User: The target is a DUF2284 domain-containing protein from Bacillota.

Target sequence: MTYQKQRFEARIATEELIEKYFDPAVTLAKCRACRGFASTWSCPDFDFDPLDFWKGFSRFHLIVDRISNEGAASVAAAKDRLLAEKSLYDAEMLALEKERPGSCALAAQECAHCTKCARLAGKPCLHPEQMRYALESLGMLAVNLVKDQFGFDVLWSDGKSVPAYYLLVGGILE

Starting minibinder: MRRRRRLTRDEEYELMEEYFDRILEVGNPRDIDPDKVENFREALAQMDDDDYFYFQQFLQQQANEFAEKLRRRR

Here is the predicted structure of the unmutated complex.
């Protein structure tokens, strides 16, 4: 009935992130396979260079929530659990940003604040105070980073079975 | 162009595999023929939200393998 949520945290210099994990050619290939590409403001392509974005900060507070799928009644129930936790996670990152002047939150996944993003109409974001980028949208190999820091893999579902857990990966740039 | 027929799960994966093969061939996602990209993205738009969620989970599993293949092709 209940499920476990475990939080893992690390603090990493942005210079190290850029050196070890910044690979926008790879992450762009993945992003172009997503519905969000060129369709939400949180996804590529951008009118800025993601490298310049990272260079505006010195440290990254990586915050990873591992959401156990133990006790999930179905594949659909596990999905609903993850999406509910993503909503809470993104709100928490924004709250932490608000407490730290000059900081910038990263969302766990693509922006989901609007039913239909204003980007589809060629208009500026309607909620710039809430829209935040995700690690891989900005060119970082999040799977490698999480594996290196905490030793566990990103898991997936083929629609027939529920993996042991899902991850929400994001944090605060300072 | 509108598409009325919903693709099967196997057809969706076949389009994804073709898309990644094209990226590996050209070496830069920005250089893929726009018509190929549009066909693939239209298939993504036709997925219901549950199928899209599971397709994205599969993509995340492939990310490390794909990243390694792309680096070797550069």

The structures and binding effects discussed here are computed predictions, not experimental findings.

Does M1G give this binder better predicted affinity than the starting design has?

Model: No, predicted affinity is about equal. The substitution removes the side chain at the binder's N-terminus. Neither version can be placed reliably on the target, and the starting design remains the parent, the design each trial builds on.

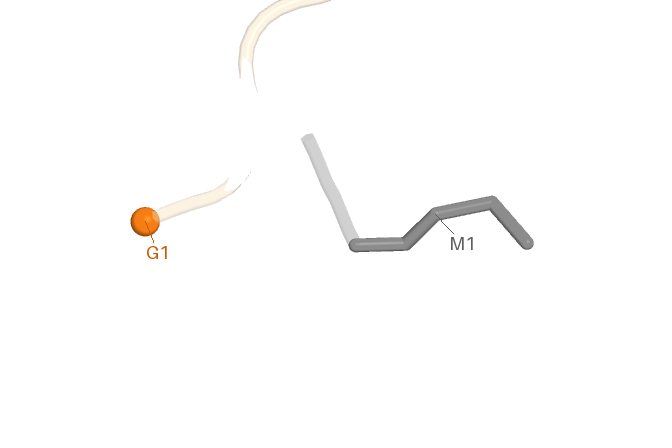
Close-up of M1G, with the old side chain gray and the new one orange; target residues, blue elsewhere, are too distant to appear. Only one of the repeated predictions is pictured each time, with dashes for its possible hydrogen bonds; the text counts only contacts that most of the models share.

User: What is the expected outcome of Y52W with F55I?

Model: Binding is likely impaired relative to the parent. In binder helix 3, one aromatic side chain grows and another becomes branched and aliphatic. Without a dependable pose for either design, contacts cannot explain the loss.

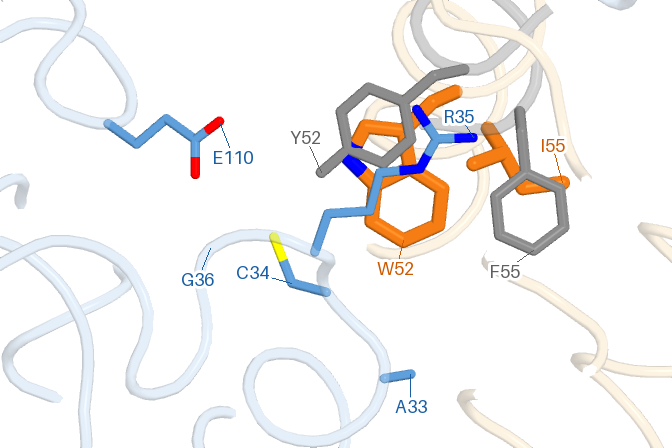
Y52W and F55I, with target residues A33, C34, R35, G36 and E110.

User: Would swapping the parent for the R71T and R74L variant improve our hit?

Model: No, it is a predicted setback. The binder loses two positive charges at its C-terminal end, but its placement is still uncertain, so the cause is unclear.

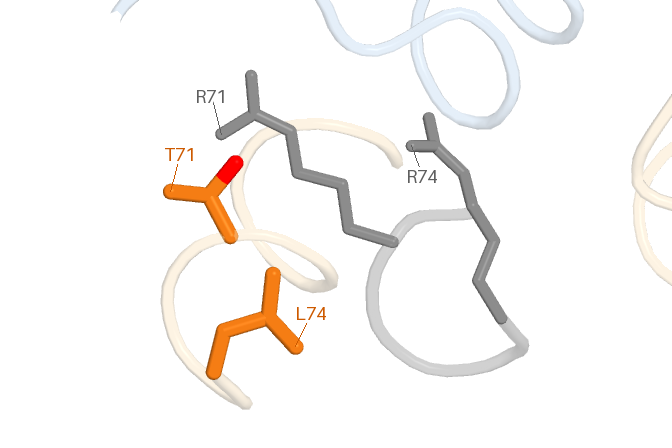
R71T and R74L, with no target residue near enough to draw.

User: Does P29G with F53Y give better affinity?

Model: No, predicted affinity is poorer. Glycine can loosen the binder loop that proline restrains, while tyrosine adds a hydroxyl in helix 3. There are no trustworthy contacts to show which matters.

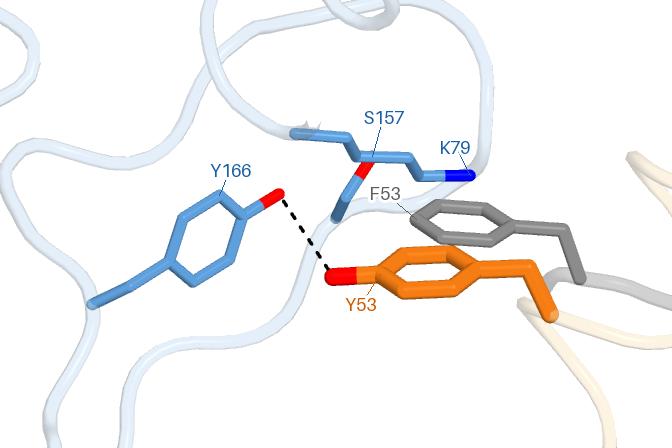
F53Y, with target residues K79, S157 and Y166.

User: How is F58A expected to affect binding?

Model: Binding is likely improved. The binder now takes a well-defined pose, in which A58 on helix 3 just grazes target S157. Since alanine contributes so little contact, the bulky phenylalanine may have been obstructing a good fit. F58A is carried forward.

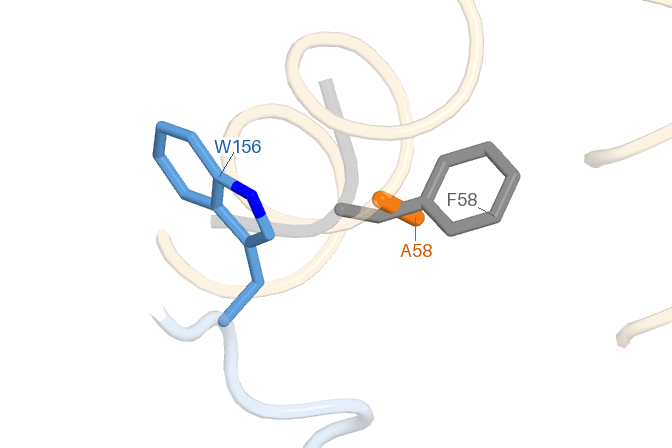
F58A, with target residue W156.

User: Would adding F20M and L70M improve on this new parent?

Model: No, the prediction is a setback. In the parent, F20 on helix 1 lightly brushes target A29, and L70 on helix 3 rests against target V26. The variant has no clear placement. Methionine is also hydrophobic, but its flexibility may make one or both contacts less secure.

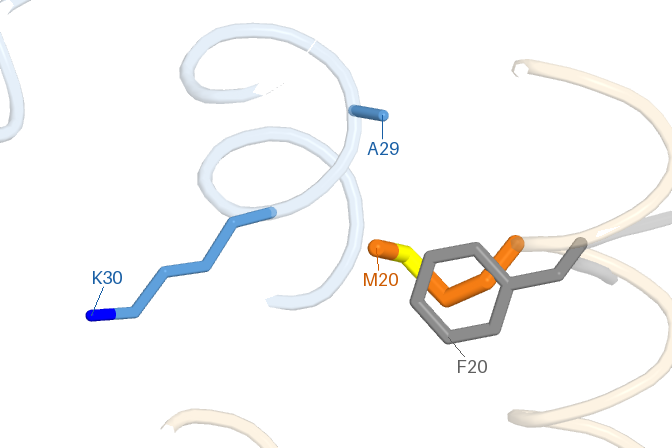
F20M, with target residues A29 and K30.

User: Do Y52W, Y54H, L59D and Q60D together give better affinity?

Model: No, predicted affinity is far poorer. All four lie in helix 3. The parent's Y52 lies against target R35 and hydrogen-bonds to its backbone, while Y54 meets target V75, S157 and G159. Binder L59 covers target A33, and binder Q60 hydrogen-bonds to target K30 and touches target W156. The variant loses its defined pose. Putting a charge against nonpolar A33 could be costly, but no single substitution can be blamed.

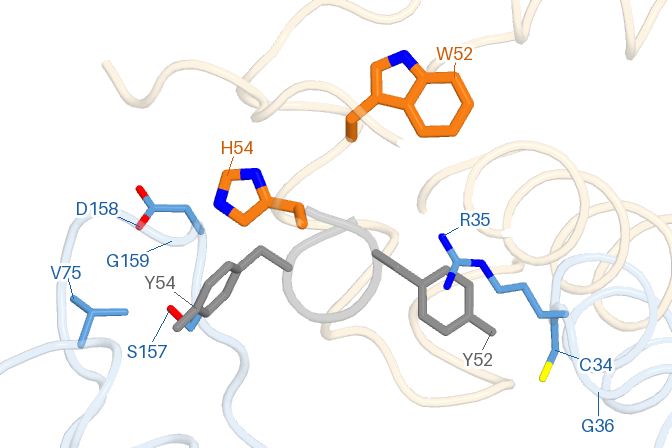
Y54H and Y52W, with target residues including R35, V75, S157 and G159.

User: What is the expected outcome of F53R alone?

Model: Binding is likely impaired. The parent's F53, on helix 3, packs against target K79, and with arginine the pose becomes uncertain. An aromatic ring plausibly suits lysine's hydrocarbon stem and charged tip, whereas arginine brings like charges together.

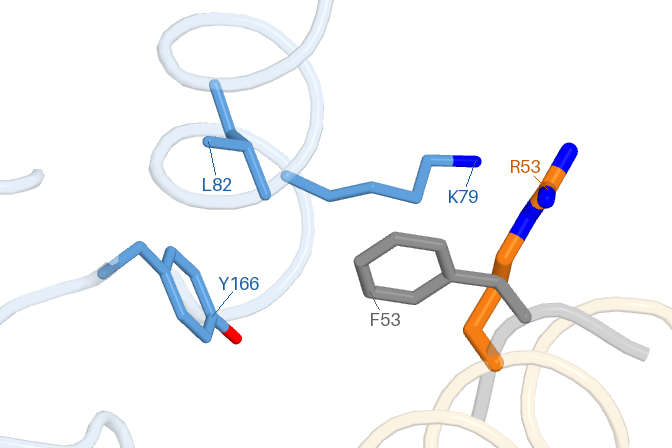
F53R, with target residues K79, L82 and Y166.

User: Would a variant with I32F, D49N, F53M and L70P improve our hit?

Model: No, it is a computed setback. The parent's loop residue I32 contacts target R32. On helix 3, D49 forms a salt bridge with target R35, F53 meets target K79, and L70 meets target V26. The variant cannot be placed reliably. The bulkier loop residue, lost charge, lost ring and helix-disrupting proline could each contribute.

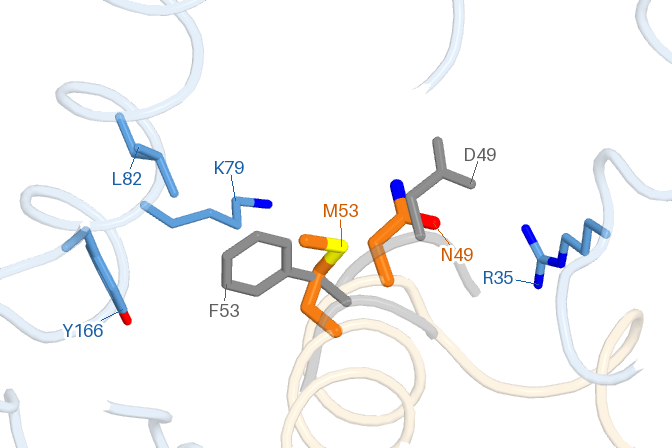
F53M and D49N, with target residues R35, K79, L82 and Y166.

User: Do Y19F, I23V, A45S and M47Q raise affinity over the parent's?

Model: No, modelled affinity is much poorer. On the parent's helix 1, Y19 hydrogen-bonds to the backbone of target A29 and leans on target R32 and A33, while I23 also touches A29. The backbone of binder loop residue M47 hydrogen-bonds to target R35, and binder A45, on helix 2, makes no lasting contact. The variant has no settled pose. Losing the tyrosine hydroxyl and shortening I23 may loosen the hold around A29, though neither is tested alone.

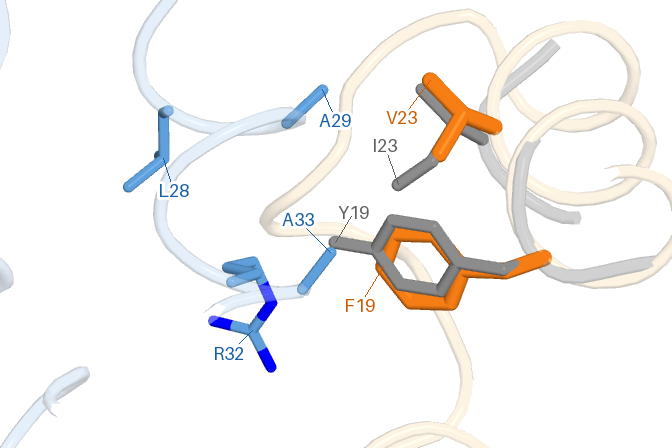
Y19F and I23V, with target residues L28, A29, R32 and A33.

User: How is Q60R expected to compare with the parent?

Model: Binding is likely impaired. Binder Q60 hydrogen-bonds to target K30 and sits against target W156, whereas the variant lacks a dependable pose. Arginine's side chain cannot accept that hydrogen bond, and its positive charge probably repels the lysine.

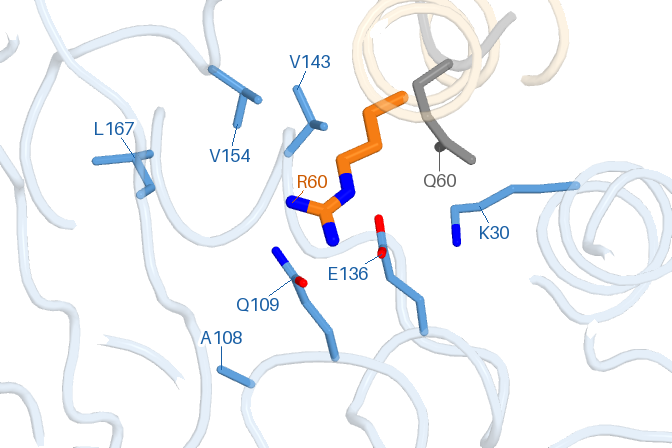
Q60R, with target residues including K30, E136 and V143.

User: Would switching to N64A with R74Y be an improvement?

Model: No, a setback is predicted. In the parent, N64 on helix 3 hydrogen-bonds to target K30, and the terminal R74 forms a salt bridge with target D23. Neither replacement can reproduce its predecessor's interaction, and the placement becomes unclear. Either loss may matter.

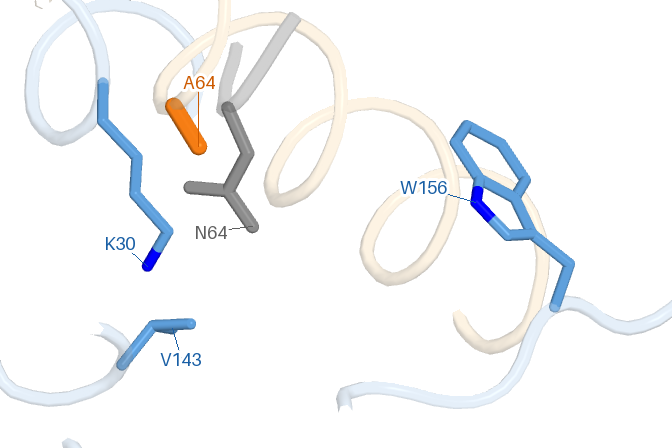
N64A, with target residues K30, V143 and W156.

User: Does F40L with F66L give better affinity?

Model: Yes, predicted affinity is far better. On binder helix 2, L40 packs against target A33 as phenylalanine does in the parent. On helix 3, L66 reaches target V26, where F66 has no consistent contact.

Elsewhere, binder R41 gains a hydrogen bond to the backbone of target R35, and binder L59 gains packing against target K30. Binder Y19 loses contact with target R32, and binder N64 loses its hydrogen bond to K30. The smaller leucines may let the helices settle more snugly, although their separate effects are unknown. Both are carried forward.

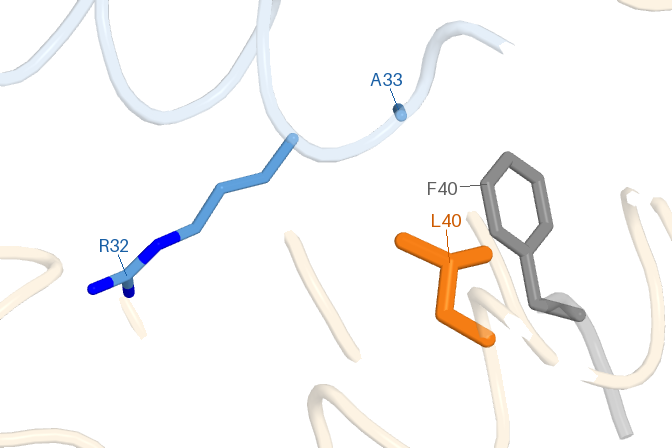
F40L, with target residues R32 and A33.

User: What is expected from Y52D, L59V, Q60D and N64V on that parent?

Model: Binding is likely improved. Along binder helix 3, D52 still lies against target R35 but trades tyrosine's hydrogen bond to the backbone for a salt bridge. V59 keeps leucine's contacts with target K30 and A33. D60 forms a salt bridge with K30, replacing glutamine's hydrogen bond to it and packing against target V143. V64 now rests on V143, whereas N64 only skims target N144.

Binder A67 also gains contact with target L141, and binder L44 exchanges a backbone hydrogen bond to R35 for packing. Pairing acids with the target's positive charges is a plausible reason for the gain, but the credit belongs to the group: Q60D also appears in the earlier, far poorer combination containing L59D. All four substitutions are kept.

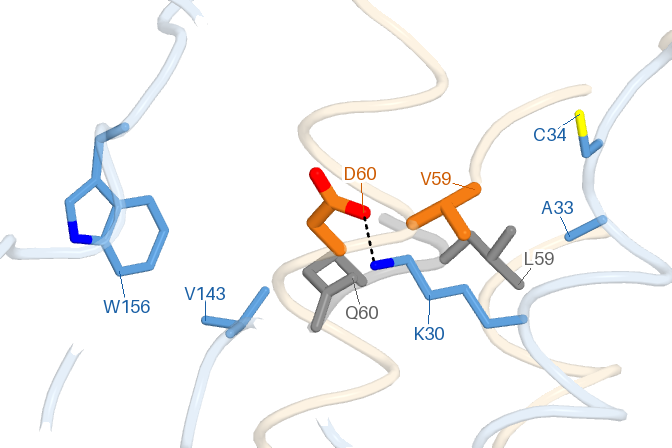
Q60D and L59V, with target residues K30, A33, C34, V143 and W156.

User: Would adding I23Y, P29Y, I32E and Q61Y improve our hit?

Model: No, it is a large predicted setback. The parent's loop residue P29 nestles against target A25, L28 and A29, and its backbone hydrogen-bonds to target R32. Binder I23 touches target A29, binder I32 grazes R32, and binder Q61 lies against target W156. The variant has no reliable pose. Three large tyrosines may crowd these surfaces, and losing proline may reshape the loop, but the causes cannot be separated.

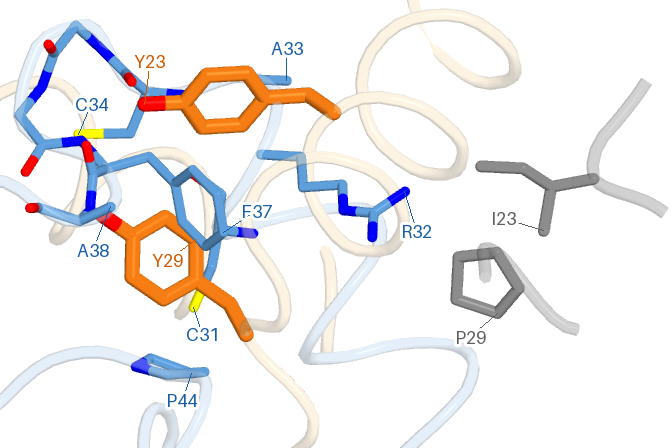
P29Y and I23Y, with target residues including R32, A33, R35 and F37.

User: Which design is best overall, and what does this target want from a binder?

Model: The best design carries F40L, Y52D, F58A, L59V, Q60D, N64V and F66L, and is predicted to bind far better than the start, with a confidently modelled interface.

Its sequence: MRRRRRLTRDEEYELMEEYFDRILEVGNPRDIDPDKVENLREALAQMDDDDDFYFQQAVDQQAVELAEKLRRRR

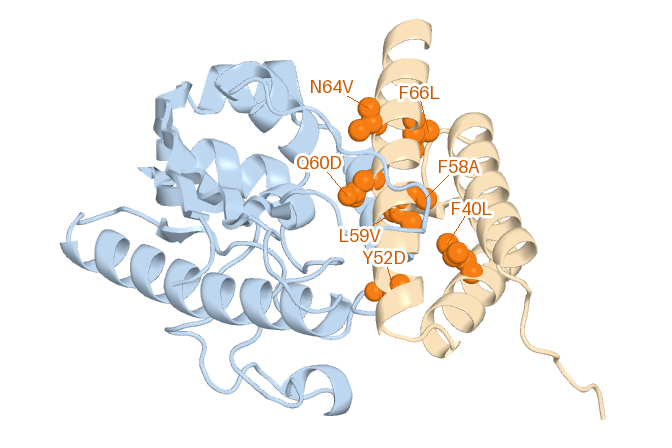
The whole complex, with the target pale blue, the binder pale orange and side chains that differ from the start as orange spheres.

The predictions favor hydrophobic cover for the target helix bearing V26, A29 and A33. Binder Y19, F20, I23 and P29 gather around A29, with Y19 also hydrogen-bonding to its backbone. Aliphatic binder residues L40, L44 and V59 meet A33, while L66 and A67 meet V26.

They also favor complementary charges: binder D49 and D52 with target R35, binder D60 with target K30, and binder R30 with target D45. Binder R41 adds hydrogen bonds to the target backbone at R32, C34 and R35. Aromatics suit another patch, where binder F53 meets target V75, K79 and Y166, and binder Y54 lies along the target loop around S157. Small nonpolar side chains fit at binder positions 58 and 64.

The clearest things to avoid in the binder, each tested alone, are phenylalanine at 58 and arginine at 53 or 60, the latter two facing target lysines. Less certainly, because the substitutions come in groups, the predictions disfavor removing the Y19 hydroxyl, placing a charge at 59, or putting bulky rings at 23 and 29.